Edits to a minibinder against a Verrucomicrobium transcription elongation factor

The target was a transcription elongation factor from Verrucomicrobium, possibly a single domain of it.

Target sequence: MNKEAVIQEIIAALTAQVEAYHRAARDAYAAATDPGSRAENKYDTRSLEASYLARGQAMRVAETEEALVAYRALRCRPLEAGEPAALGALVQLTGPEGVSCYFLGPTAGGTEVQHEGREILVITPSSPLGQLLVGAKVGSQVVLPGGRSGQRSQVVAVL

Starting binder sequence: SRMSELYREYIRFLRFGLRKVRRLIRAYRRARRSGDSAEARELRSKLRRVREILKDLLEFLEEVFPDEDRDDLREIEEVIRELEAL

All structures and outcomes here were computed rather than measured, so every effect on binding is a prediction.

1. The first mutant carried L6Q and L57I. Binder Leu6 had rested against target His22, Ala58 and Val61, and Leu57 against target Ser51 and Tyr52. The predicted binding outcome, compared with the starting design, was a wash, and neither edit was kept. Ile57 held both of its partners, while Gln6 lost Val61 and nearby binder Arg2 and Met3 lost some packing. Glutamine was probably long enough to cover part of the surface leucine had occupied.

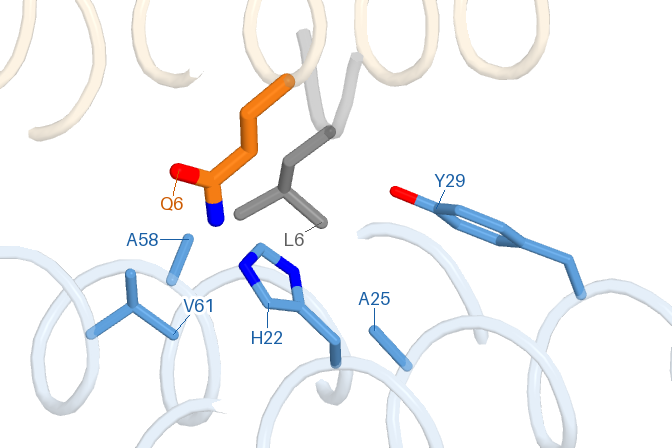
L6Q near target His22, Ala58 and Val61, with the old side chain in gray, the new one in orange and target residues in blue. Throughout, dashed lines are the polar contacts of just the one model drawn; the description keeps to bonds found in a majority of the models.

2. L14M changed a helix 1 leucine that only grazed target Leu48 and Ser51. This mutant was expected to bind more weakly than the starting design and was dropped. It could not be placed reliably on the target, so no contacts explained the loss.

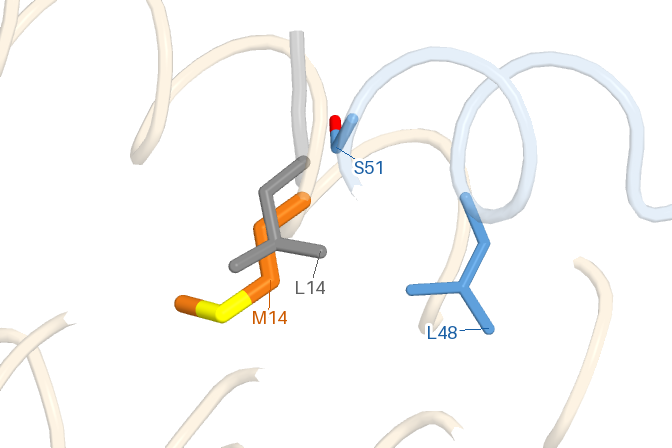
L14M beside target Leu48 and Ser51.

3. F13L, F16T and R49N came together. In helix 1, binder Phe13 had lain against target Tyr29, and Phe16 against target Thr33 and Ser47; in helix 2, Arg49 had formed a salt bridge with target Glu49. With these edits, predicted binding was essentially untouched, and the starting design stayed. Leu13 met target Ala32 and Ser51, Thr16 had no lasting contact, and Asn49 hardly reached Glu49. The Phe16 ring and the salt bridge seemed dispensable, although new packing by binder Leu6 may have offset their loss.

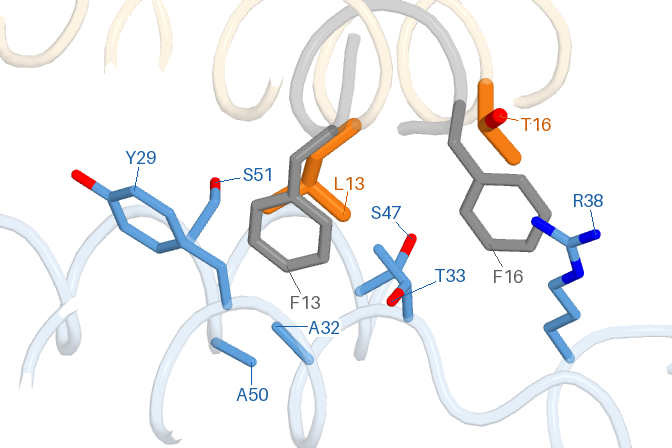
F13L and F16T with target Tyr29, Ala32, Thr33, Ser47 and Ser51.

4. L54W replaced a helix 2 leucine that sat against target Leu48. With this edit included, the binder was predicted to underperform the starting design, so it was set aside. No dependable bound arrangement emerged. The indole ring may have been too bulky for the space leucine filled.

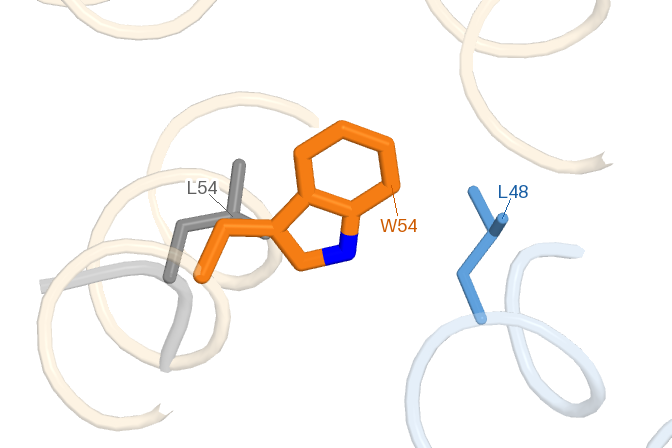
L54W next to target Leu48.

5. A27G and I53M altered a helix 1 alanine that brushed target Lys42 and a helix 2 isoleucine that contacted target Leu48 and Tyr52. Modelled binding after these edits was better than that of the starting design, and both were carried forward. Met53 lay against target Glu49 and Tyr52, Gly27 made no stable contact, and binder Arg30 came close to the likewise positive target Lys42. Flexible methionine may have fitted around Tyr52 better than branched isoleucine, but neither edit was tested alone.

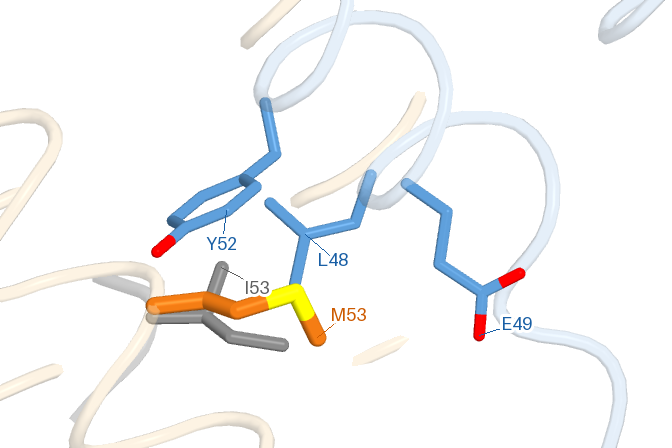
I53M among target Leu48, Glu49 and Tyr52.

6. K20E reversed the charge of a helix 1 lysine that, in the best design so far, only skimmed target Asp44 and Ser47. Predicted effect: favorable for binding, and the edit was kept. Glu20 hydrogen-bonded to the backbone of target Arg46, Ser47 and Leu48 and to the Ser47 side chain. It also leaned on target Thr45 and Ser47 and formed a salt bridge with target Arg38, which later models did not retain. Arg46 to Leu48 begin a target helix, where free backbone NH groups suit a carboxylate, so capping that helix was the likely benefit.

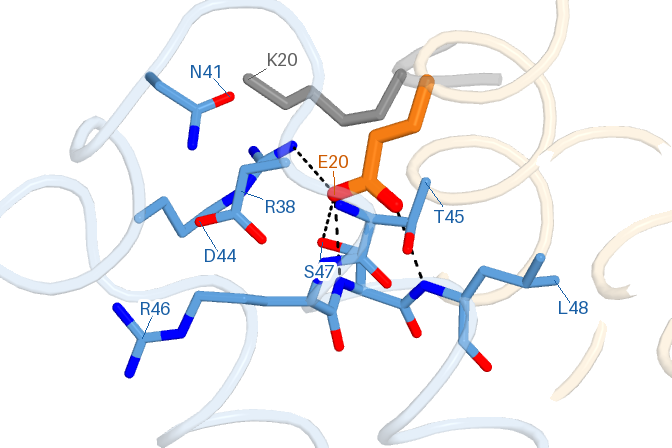
K20E with target Arg38 and the stretch from Asp44 to Leu48.

7. This mutant combined G17A, L57I and F60M. Binder Gly17 in helix 1 had scarcely reached target Ser47 and Leu48. In helix 2, Leu57 had contacted target Tyr52 and Arg55, and Phe60 target Arg55, Ala58 and Met59. The computed binding outcome, against the best design so far, was a gain, and all three edits stayed. Ala17 settled against Ser47 and Leu48, Ile57 met target Ser51 and Tyr52, and Met60 kept the partners of phenylalanine. The alanine methyl plausibly filled a gap and steadied the helix, though its share could not be separated from the others.

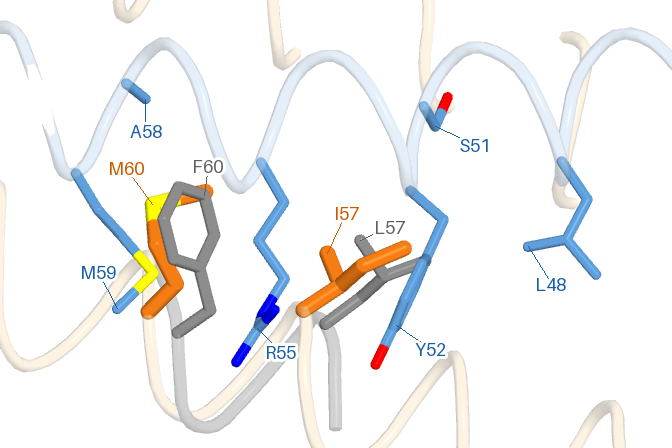
L57I and F60M facing target Ser51, Tyr52, Arg55, Ala58 and Met59.

8. F16N, R30H and V79I followed. Binder Phe16 by then only grazed target Ser47, Arg30 hydrogen-bonded to target Tyr43 while lying near target Lys42, and Val79 in helix 3 had no regular target partner. The mutant was expected to bind more tightly than the best design so far, and replaced it. Asn16 remained marginal, His30 and Ile79 made no lasting contact, and binder Phe13 gained target Ala32. Relief of repulsion between Arg30 and Lys42 was one possible reason, but no mutant isolated it.

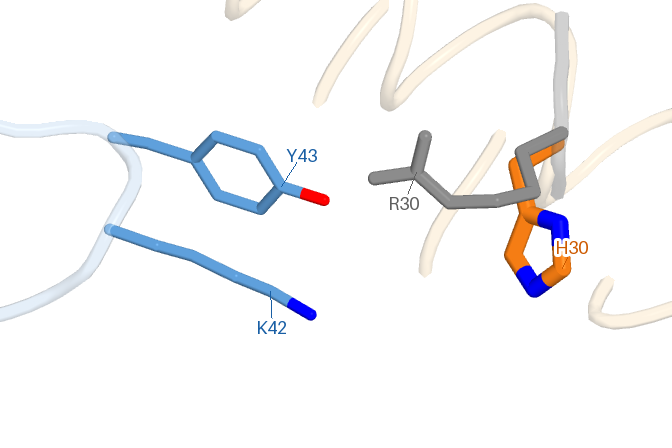
R30H near target Lys42 and Tyr43.

9. L14N, L43I and D56Q were made together. Binder Leu14 had brushed target Ser51, Leu43 had rested on target Tyr43, and Asp56 had packed and hydrogen-bonded with target Tyr52 and Arg55. With these edits, binding was predicted to be compromised, and none was kept. Ile43 and Gln56 reproduced the old contacts and Asn14 added a hydrogen bond to Ser51, so the contacts did not readily explain the loss. A polar residue at position 14 may have weakened the binder's own packing.

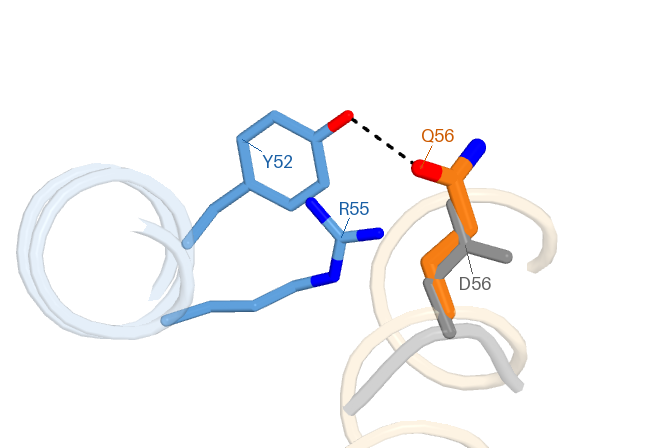
D56Q beside target Tyr52 and Arg55.

10. E20M, E39T and K46A changed binder Glu20, which capped the target helix, and two helix 2 residues, Glu39 and Lys46, which hydrogen-bonded to the side chain and backbone of target Tyr43, respectively. With them included, the binder was predicted to fall far short of the best design so far, which was retained. The mutant had no reliable placement on the target. Methionine cannot reproduce the hydrogen bonds of a carboxylate, a likely cause, although the edits around Tyr43 could also have contributed.

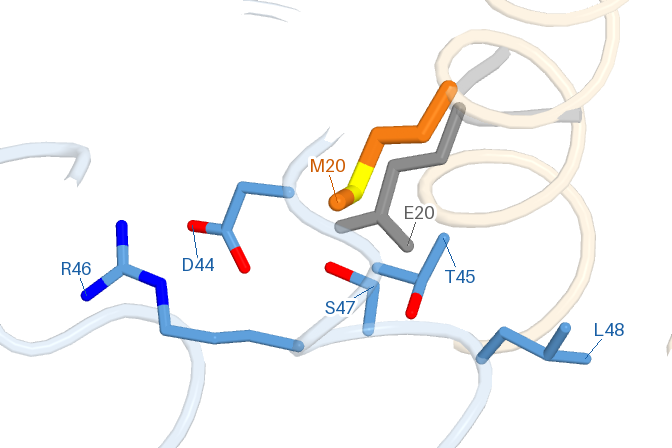
E20M laid onto the earlier design's pose, with target Asp44 through Leu48.

11. L6N, E9T and L24H all lay in helix 1. Binder Leu6 had contacted target His22, Ala58 and Val61; Glu9 had made a hydrogen bond to target His22 and a salt bridge with target Arg26; and Leu24 had lain against target Tyr43 and Thr45. Computed binding afterward was far worse than that of the best design so far, and the edits were discarded. His24 kept its packing and added hydrogen bonds to the backbone of target Tyr43 and Asp44. However, Asn6 barely reached the target, Thr9 disengaged, and binder Glu5 also lost His22 and Arg26. Loosening this end of the helix probably outweighed the new bonds.

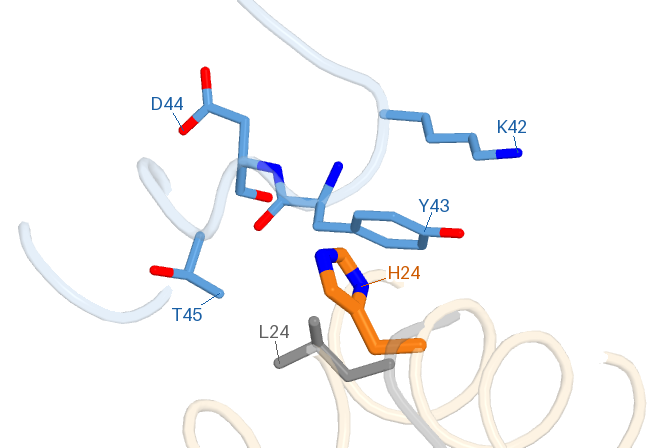
L24H against the target loop from Lys42 to Thr45.

12. F13A and E20A shortened two helix 1 side chains. Binder Phe13 had nestled among target Tyr29, Ala32, Ser47 and Ala50, and Glu20 had held the backbone of target Arg46 to Leu48. The mutant was expected to bind much more weakly than the best design so far and was not kept. Both alanines made only glancing contacts. An emptied hydrophobic patch and an uncapped helix likely accounted for the loss, in unknown proportions.

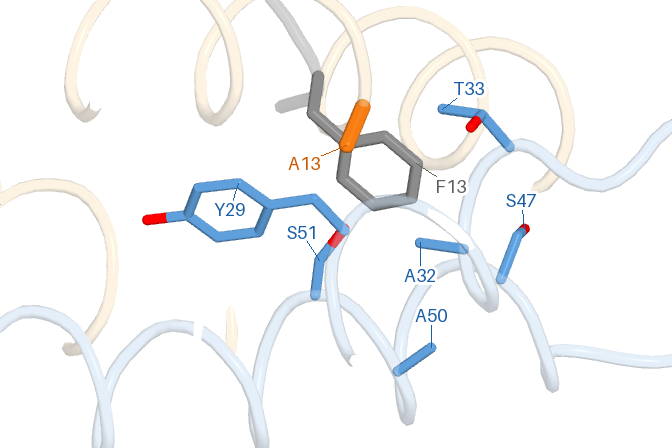
F13A among target Tyr29, Ala32, Ser47 and Ala50.

13. L14M was tried again, now in a binder whose Leu14 just brushed target Ser51. Predicted effect: neutral for binding, and the best design so far was unchanged. Met14 lightly touched target Leu48 and Ser51. The contrast with mutant 2 suggested that the cost of this edit depended on the rest of the binder, perhaps because a better anchored interface could absorb it.

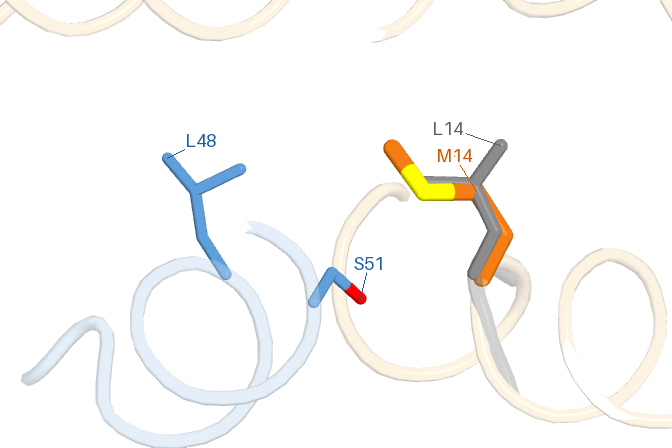
L14M with target Leu48 and Ser51.

14. This mutant carried E9L, Y10F and F65L. Binder Glu9 had paired with target His22 and Arg26. Tyr10 had hydrogen-bonded to the backbone of target Ser51 while lying against Ser51, Ala54 and Arg55, and Phe65, in a binder loop, had touched target Ala58. The predicted binding outcome, relative to the best design so far, was a large loss, and the edits were dropped. Leu9 rested on target Arg26 and Tyr29, Phe10 still packed but lacked the hydrogen bond, and Leu65 lost contact. Salt bridges from binder Glu5 to target Arg26 and from binder Arg2 to target Glu65 also disappeared. Nonpolar contact apparently could not replace these polar links, though no single edit could be blamed.

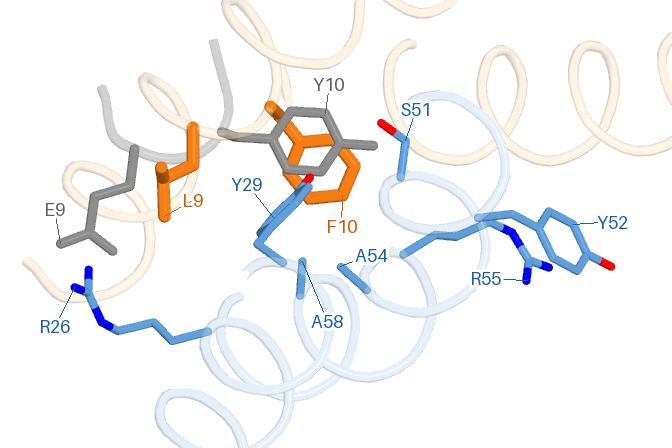
Y10F and E9L with target Arg26, Tyr29, Ser51, Ala54 and Arg55.

15. L6T, Y10T and V64L changed binder Leu6, which contacted target His22, Ala58 and Val61; Tyr10, which engaged target Ser51, Ala54 and Arg55; and Val64 in helix 2, which touched target Met59 and Ala62. With these edits, binding was predicted to be impaired, and the best design so far stood. Leu64 additionally reached Ala58, but both threonines made only faint contact. Short, branched threonine probably could not span the distance to the target, and it also tends to suit helices poorly.

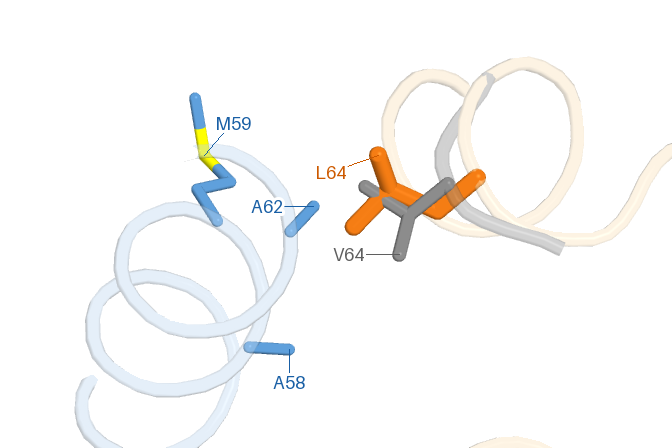
V64L beside target Ala58, Met59 and Ala62.

The best design overall was mutant 8, which was predicted to bind far better than the starting design. It carried F16N, G17A, K20E, A27G, R30H, I53M, L57I, F60M and V79I.

Final binder sequence: SRMSELYREYIRFLRNALREVRRLIRGYRHARRSGDSAEARELRSKLRRVREMLKDILEMLEEVFPDEDRDDLREIEEIIRELEAL

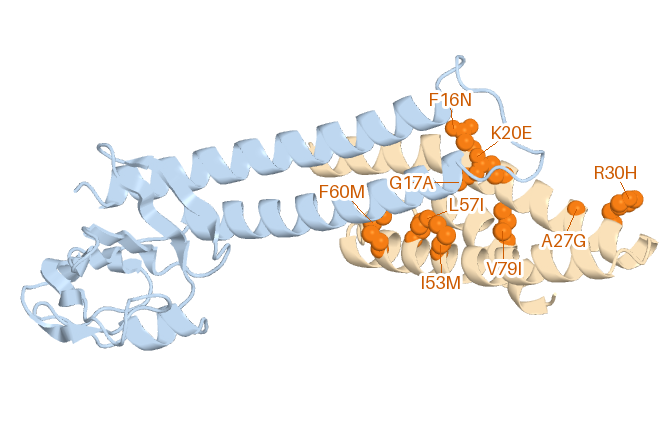
The whole final complex, with the target in pale blue, the binder in pale orange and side chains that differ from the start as orange spheres.

For this target, the predictions favored a glutamate at binder position 20, facing the backbone of target Arg46 to Leu48; this was the only gain traced to a single edit. Along helix 1, they also favored acidic residues at 5 and 9 opposite target His22 and Arg26, and a tyrosine at 10 reaching the target Ser51 backbone. Positions 6 and 13 appeared to need enough length to pack: glutamine at 6 and leucine at 13 were tolerated, whereas shorter residues appeared only in mutants predicted to bind more weakly.

The favored design also placed a small alanine at 17 against target Ser47 and Leu48, leucines at 24 and 43 around target Tyr43, and aliphatic or methionine side chains at 50, 53, 57, 60 and 64 along the target helix from Leu48 to Ala62. The predictions argued against tryptophan at 54 and offered no reason to replace leucine at 14. Less directly, since the evidence came from combined edits, they disfavored a positive charge beside target Lys42 and the removal of polar groups at binder positions 9, 10 and 20.